The target is protein-glutamate methylesterase from Pseudomonadota.

Target sequence: MTRPAAIVLGCSAGGPEALKTVLGGLDQHLSQAVLVCCHTGSETVELLCELLARASRLPVIEAAEREAVRGGTVQVAPAGYHLLVEGDLHFTLSTDPRVNLARPSIDVLFASAAAAWRHALVGVVLSGANADGAGGLRELRRLGGCAIVQSPDSALASAMPQAALDRAGADHCVPLDAIAPLLNQLCLP

Starting minibinder sequence: METSKEALRKILLEAIKDEDDPDVKSFAIFLGRYALRRRRDPELLRRFSEAAKGNSLEEILEAVER

This is the structural model for those sequences.
Amino acid sequence: MTRPAAIVLGCSAGGPEALKTVLGGLDQHLSQAVLVCCHTGSETVELLCELLARASRLPVIEAAEREAVRGGTVQVAPAGYHLLVEGDLHFTLSTDPRVNLARPSIDVLFASAAAAWRHALVGVVLSGANADGAGGLRELRRLGGCAIVQSPDSALASAMPQAALDRAGADHCVPLDAIAPLLNQLCLP
Amino acid sequence: METSKEALRKILLEAIKDEDDPDVKSFAIFLGRYALRRRRDPELLRRFSEAAKGNSLEEILEAVER
């Protein structure tokens, strides 16, 4: 079985706390790139990155235009732009129209990352109040990626994980506190 | 090898199954534009992007099929 090269995570309402739990449990020796799209009401993700960095043993930075994807690092989608993973594993920030009324959209991150990594990608949908991520997770699975969905009953806002299950299904549907152990199991040698 | 038109056709036909959902439409348009960009097909990308303005997915498919 191929060890993943990257993890993508998507969330909205209840997302920052869910991300703290997941990132806080990730092993410091993970070599995988970790990419995050979290819907926020803020004009920047600076406070989110500070919050996650306190919980994470991996470095947490905001993703930037033309920046390379970094293994062993958490890179967070900026507010106001779609975050795309290009085939050369550099980022593009796009002001294309909102998808699922969102920019950044989880669907956009997941679909572009799935095209880049195919079977070497793990996608994780966490707590959220809308259906963004469901189409992208379905596309991720179609391209050979592994899908993890936070069980809706463990989510502060269950609409997003439920929509993901309904449209994409999942390879794993587990409570929030089981997600980081599962990611470590899939990703560590 | 899959052509740009074949890739776009697959995306649009799948999305048409749920065309009444505006989220499905917006995602399909994104997927189509992204697929054509990766394939470096700027002419079809331009035609697709123009056709996507205000048209149904079926109308978009007809416009890019010729």
């Amino acid at each position: 079985m191929t060890r993943p090269a990257a993890i993508v995570l998507g969330c909205s309402a209840g997302g920052p706390e869910a991300l703290k739990t997941v990132l806080g449990g990730l092993d410091q020796h993970l070599s995988q790139a970790v990419l995050v799209c979290c819907h926020t009401g803020s004009e920047t993700v600076e406070l989110l990155c500070e919050l996650l960095a306190r919980a994470s043993r991996l470095p947490v930075i905001e993703a930037a235009e033309r920046e390379a994807v970094r293994g062993g690092t958490v890179q967070v989608a900026p507010a106001g732009y779609h975050l795309l993973v290009e085939g050369d594993l550099h980022f593009t920030l796009s002001t294309d129209p909102r998808v699922n009324l969102a920019r950044p959209s989880i669907d956009v991150l997941f679909a572009s990352a799935a095209a880049a990594w195919r079977h070497a990608l793990v996608g994780v949908v966490l707590s959220g109040a809308n259906a963004d991520g469901a189409g992208g997770l379905r596309e991720l699975r179609r391209l050979g990626g592994c899908a993890i969905v936070q069980s809706p009953d463990s989510a502060l806002a269950s609409a997003m994980p439920q929509a993901a299950l309904d449209r994409a299904g999942a390879d794993h549907c587990v409570p929030l506190d089981a997600i980081a152990p599962l990611l470590n199991q899939l990703c560590l040698p | 090898m899959e052509t740009s038109k074949e890739a776009l056709r697959k995306i649009l036909l799948e999305a048409i199954k749920d065309e009444d959902d505006p989220d499905v439409k917006s995602f399909a348009i994104f997927l189509g534009r992204y697929a054509l960009r990766r394939r470096r097909d700027p002419e079809l990308l331009r035609r697709f992007s123009e056709a996507a303005k205000g048209n149904s997915l079926e109308e978009i498919l007809e416009a890019v099929e010729r």

Every structure and binding outcome here comes from computational prediction rather than measurement.

In the starting design, which serves as the baseline, binder Arg37 on helix 2 forms a salt bridge with target Asp96. How does R37N affect recognition of the target?

Prediction: Recognition suffers, and the baseline stays. The variant cannot be placed reliably on the target. Asparagine is shorter than arginine and uncharged, so loss of the salt bridge is a likely cause.

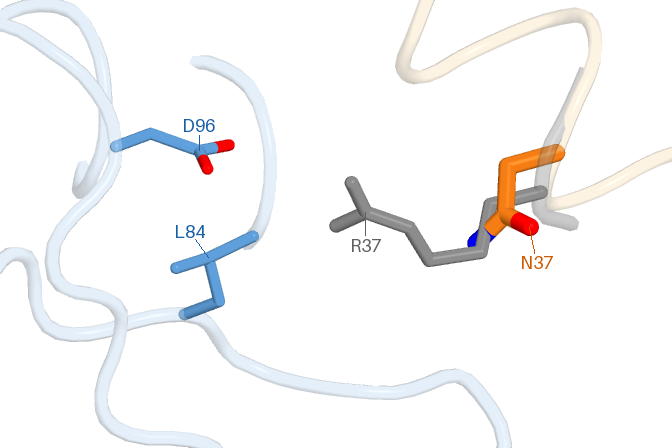
R37N with target Leu84 and Asp96; close-ups show the old side chain in gray, the new one in orange and target residues in blue. Only one of the repeated predictions is pictured each time, with dashes for its possible hydrogen bonds; the description keeps to bonds found in a majority of the models.

Binder Glu14, on helix 1, makes a salt bridge with target Arg138. Can you assess whether E14Y damages binding?

Prediction: It does; modelled binding suffers, and the mutation is dropped. The new contacts are uncertain, but a neutral ring presumably cannot replace the negative charge facing target Arg138.

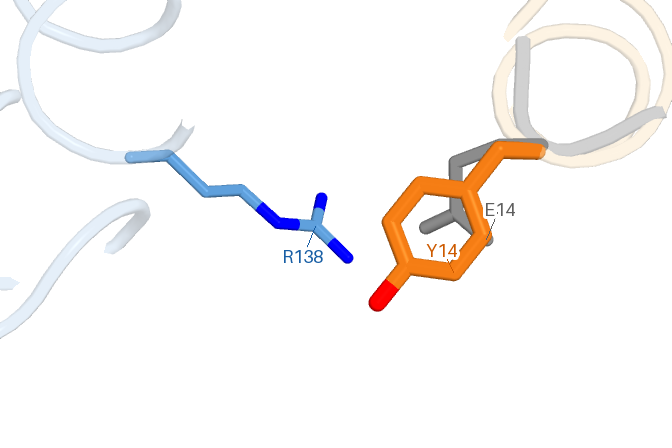
E14Y, laid onto the earlier design's pose, with target Arg138.

On binder helix 2, Leu31 rests against target Glu139, and Arg37 pairs with target Asp96. Do L31F and R37E together weaken or strengthen binding?

Prediction: They greatly weaken computed binding, and neither is kept. No dependable bound arrangement emerges. The new glutamate may repel target Asp96 and the phenylalanine may crowd its neighbors, but their effects cannot be separated.

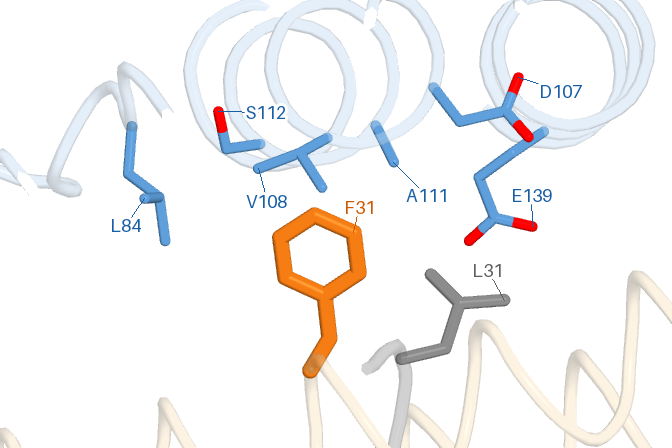
L31F with target Leu84, Asp107, Val108, Ala111, Ser112 and Glu139.

Binder Ile11, on helix 1, has no lasting contact with the target. What is the expected binding outcome of I11W?

Prediction: Probably much diminished binding, so isoleucine stays. The variant's placement is unclear, and lost contacts do not explain the result. Bulky tryptophan might disturb how the binder's helices fit together.

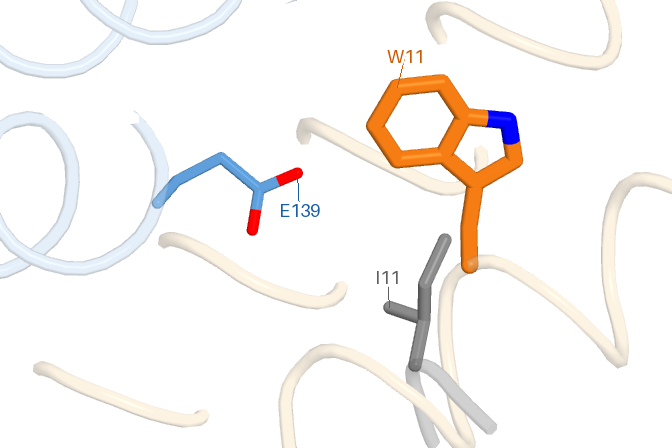
I11W with target Glu139.

Binder Phe27, on helix 2, lies against target Asp107, Ala111, Gly135 and Gly136. What does F27T do to recognition?

Prediction: Recognition suffers badly, and the baseline is unchanged. The complex is no longer modelled with confidence. Glycine and alanine let a ring approach the target's backbone, and threonine is probably too small to cover that surface.

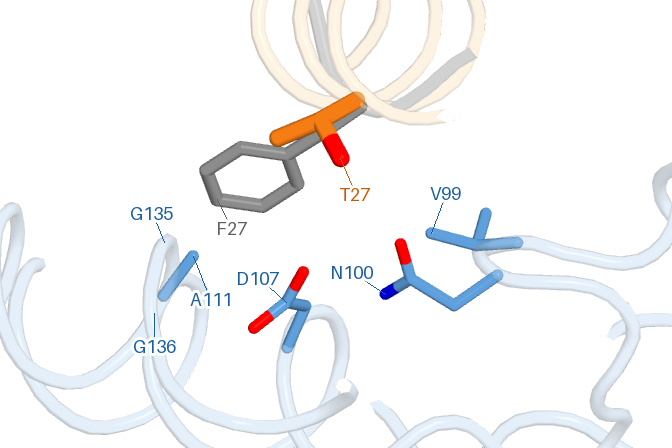
F27T, laid onto the earlier design's pose, with target Val99, Asn100, Asp107, Ala111, Gly135 and Gly136.

Binder Glu14 pairs with target Arg138, while binder Phe30, on helix 2, contacts target Leu84 and Val108. Would you judge that E14D with F30Y damages binding?

Prediction: It does; expected binding declines, and both are discarded. The new contacts cannot be trusted. Aspartate keeps the charge but shortens the reach, and tyrosine brings a hydroxyl to a nonpolar patch; either could be responsible.

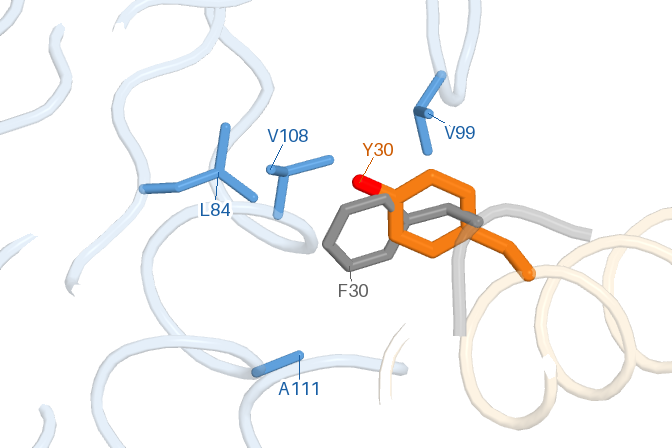
F30Y with target Leu84, Val99, Val108 and Ala111.

On binder helix 2, Arg33 forms a salt bridge with target Asp96, and Arg38 grazes target Glu86, Gly87 and Ala115. Do R33A and R38A together weaken or strengthen binding?

Prediction: They sharply weaken modelled binding, so both arginines remain. The variant finds no clear position. Removing two positive charges near acidic target residues plausibly costs attraction, though each mutation's share is unknown.

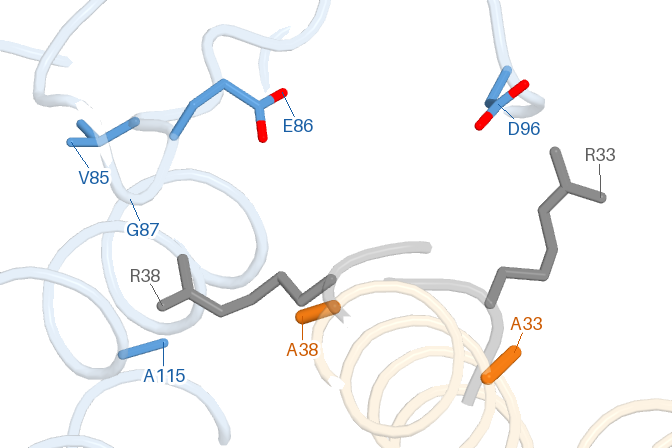
R38A and R33A with target Val85, Glu86, Gly87, Asp96 and Ala115.

The ring of binder Phe30 sits against target Leu84 and Val108. What binding outcome would you expect from F30G?

Prediction: Probably a large loss of binding, and the mutation is set aside. The bound geometry is uncertain. Glycine likely leaves the hydrophobic patch uncovered, and its flexibility may also loosen helix 2.

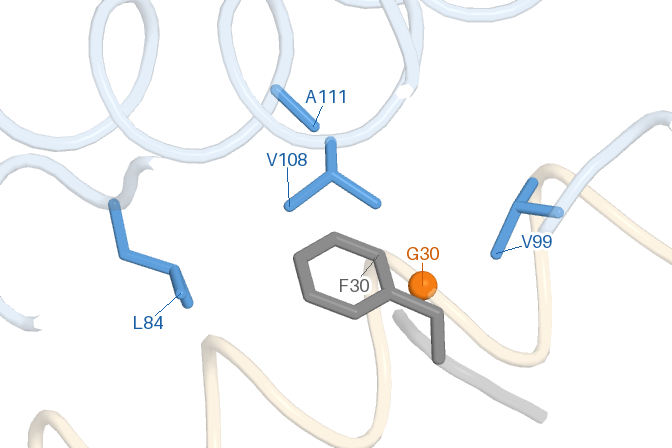
F30G with target Leu84, Val99, Val108 and Ala111.

Binder Phe30 covers target Leu84 and Val108, while binder Arg38 brushes target Glu86, Gly87 and Ala115. How does recognition respond to F30Y with R38Y?

Prediction: Recognition suffers greatly, with no reliable docking, and neither is adopted. Both variants containing F30Y fare poorly, which hints that the hydroxyl is unwelcome, but neither tests it alone.

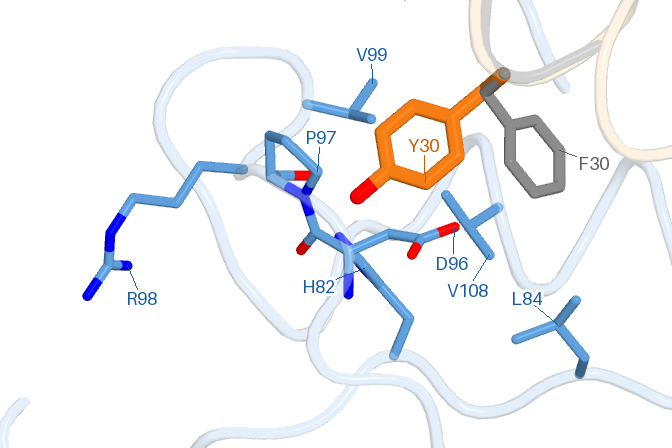
F30Y, laid onto the earlier design's pose, with target His82, Leu84, Asp96, Pro97, Arg98, Val99 and Val108.

Binder Ser26, on helix 2, lightly contacts target Val99 and Asn100, and binder Arg33 pairs with target Asp96. Can you assess whether S26R with R33M damages binding?

Prediction: It does; computed binding suffers, and the baseline holds. Where the variant sits is unresolved. Methionine cannot keep the salt bridge, and arginine may be too large for position 26, so either could contribute.

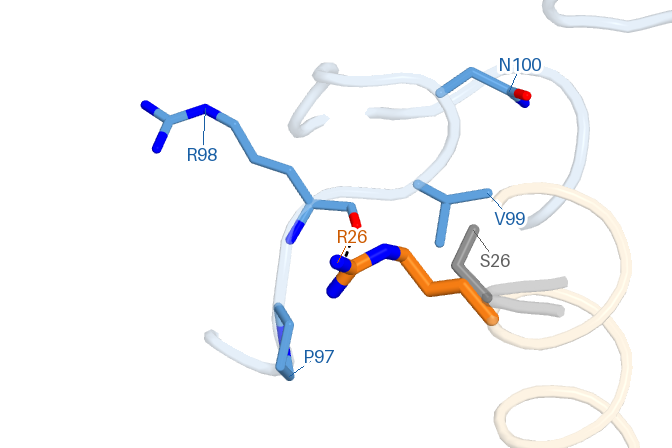
S26R with target Pro97, Arg98, Val99 and Asn100.

Binder Asp23, early in helix 2, leans against Asn100 in a target loop. Does D23G weaken or strengthen binding?

Prediction: It strengthens modelled binding, and D23G joins the baseline. Binder Gly23 only skims target Asn100, but binder Ser26 gains a hydrogen bond to that residue's backbone. Removing the aspartate side chain may let the helix settle more favorably against the loop.

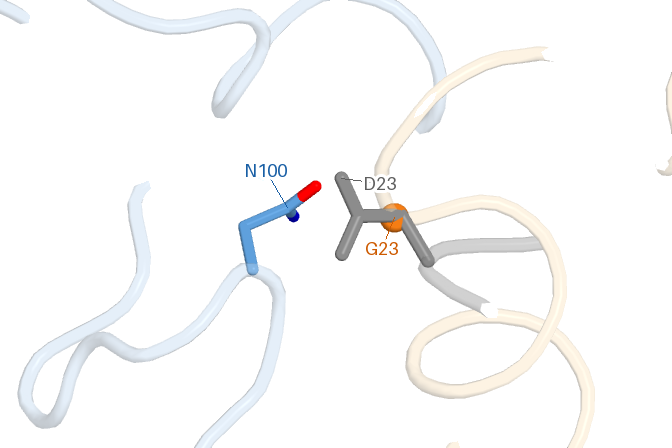
D23G with target Asn100.

Binder Ser56 lies in a loop and makes no consistent target contact. What is the expected binding outcome of S56T?

Prediction: Probably unchanged binding, so the baseline keeps serine. Threonine does not engage the target either, and such a conservative change outside the interface presumably alters little.

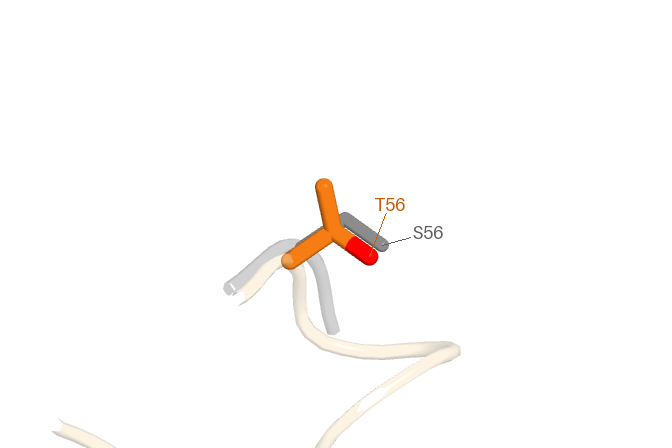
S56T, with no target residue close enough to be drawn.

Neither binder Pro42, in helix 3, nor binder Ser56 keeps contact with the target. What effect do P42F and S56T together have on recognition?

Prediction: Recognition improves, and both enter the baseline. Neither new residue holds a target contact, so contacts do not explain the gain. Since S56T alone changes little, P42F is the likelier contributor, alone or in combination, perhaps through the shape or stability of helix 3.

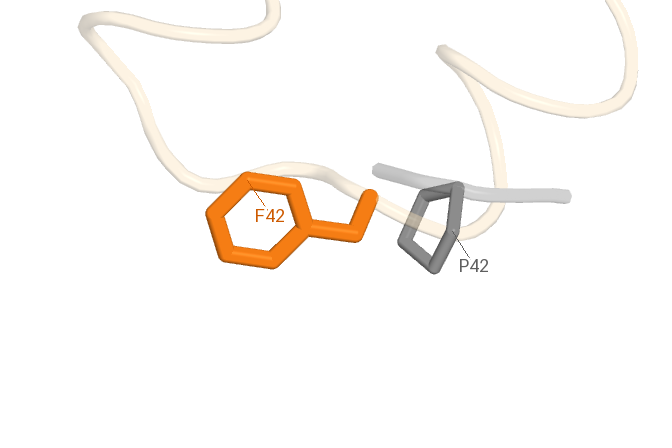
P42F, with no target residue close enough to be drawn.

Binder Ser26 now hydrogen-bonds to the backbone of target Asn100, and binder Phe30 meets target Leu84 and Val108. Would you say that S26R with F30I damages binding?

Prediction: It does; expected binding suffers, and neither is retained. The binder sits differently, with its Arg26 just reaching target Val99, Asn100 and Asp107 and its Ile30 making no stable contact. Losing the hydrogen bond, the ring's packing or both could account for the decline.

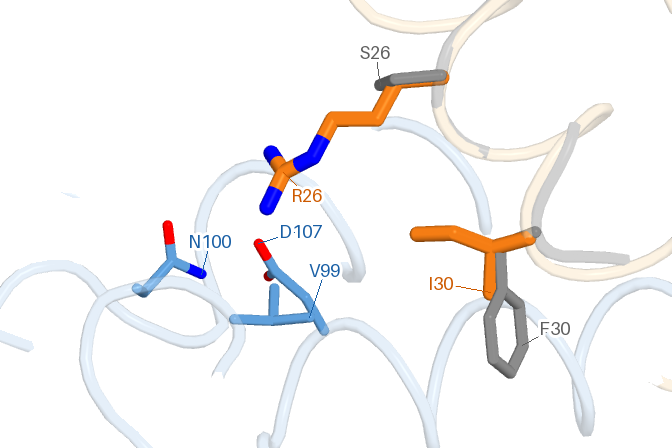
S26R and F30I, with the old binder laid onto the new pose, beside target Val99, Asn100 and Asp107.

Binder Tyr34, on helix 2, hydrogen-bonds to the backbone of target Val85 and rests on target Ser112. Does Y34F weaken or strengthen binding?

Prediction: It greatly strengthens computed binding, and Y34F is carried forward. The hydrogen bond disappears, and binder Phe34 nestles against target Leu84, Ser112 and Ala115. Without the hydroxyl, the ring may fit this largely nonpolar surface better and shed water more easily.

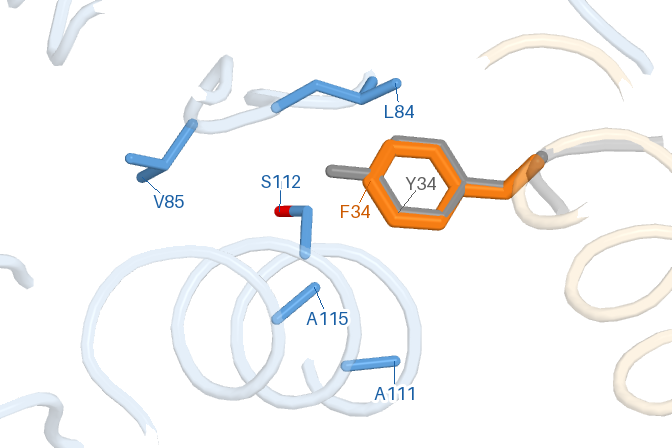
Y34F with target Leu84, Val85, Ala111, Ser112 and Ala115.

Binder Lys5, on helix 1, has no persistent partner on the target. What binding outcome is expected from K5R?

Prediction: Probably about the same binding, and lysine stays. Arginine likewise finds no partner and preserves the positive charge, which likely explains the lack of effect.

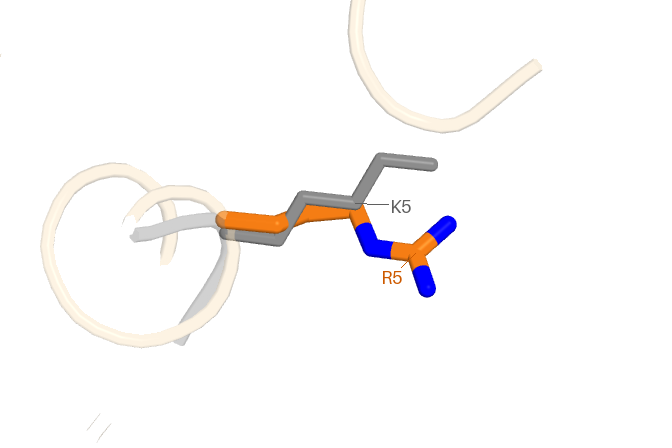
K5R, with no target residue close enough to be drawn.

Binder Phe30 presses against target Leu84 and Val108 in the current baseline. How does F30L affect recognition?

Prediction: Recognition suffers severely, and phenylalanine is retained. Binder Leu30 contacts target Val99, Asp107 and Val108, but not Leu84. Elsewhere, binder Ser26 loses its hydrogen bond to target Asn100, binder Phe27 loses target Val99, and binder Phe34 loses target Ala115. Hydrophobicity alone seems insufficient: the ring's size and shape may seat the whole helix.

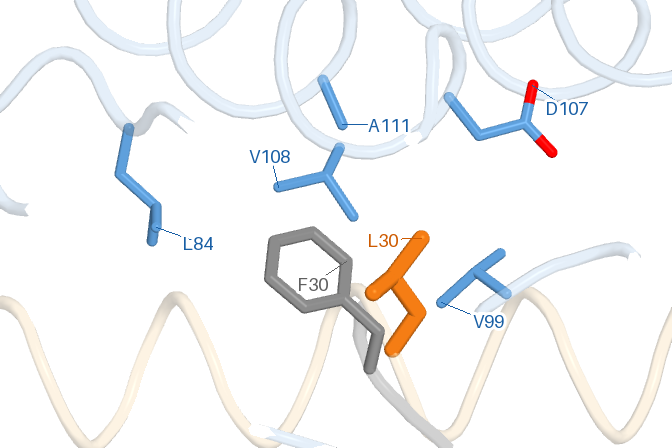
F30L with target Leu84, Val99, Asp107, Val108 and Ala111.

The best design overall carries D23G, Y34F, P42F and S56T. It is predicted to bind far better than the starting design, with a confidently modelled interface.

Final sequence: METSKEALRKILLEAIKDEDDPGVKSFAIFLGRFALRRRRDFELLRRFSEAAKGNTLEEILEAVER

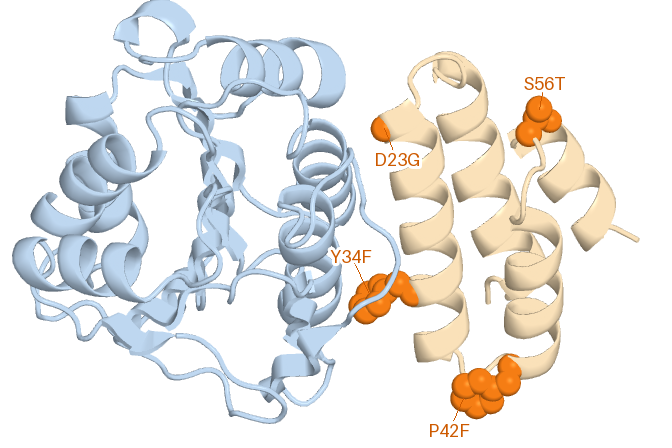
The whole final complex, with the target pale blue, the binder pale orange and the side chains that differ from the start as orange spheres.

The predictions favor a binder that presents three phenylalanines along one face of helix 2. Binder Phe27 covers target Val99, Asp107, Ala111, Gly135 and Gly136; binder Phe30 covers target Leu84 and Val108; and binder Phe34 covers target Leu84, Ser112 and Ala115. At position 34, a plain ring is preferred even at the cost of a hydrogen bond. Alongside them, binder Leu31 rests on target Glu139.

Around this core, the predictions favor complementary charges. In the final model, binder Glu14 and Asp18 pair with target Arg138, binder Arg33 with target Asp96, and binder Arg37 with target Glu86 instead of its original partner, Asp96. Near target Asn100, small binder residues fit well: glycine at 23 and a hydrogen-bonding serine at 26. Outside the interface, binder Phe42 with Thr56 also helps, for reasons that remain unclear.

The binder changes to avoid, by these predictions, are smaller side chains at 27 or 30, loss of charge at 14 or 37, and tryptophan at 11. Tyrosine at 30, arginine at 26 and replacement of the arginines at 33 or 38 also look unfavorable, although each appears only alongside another mutation.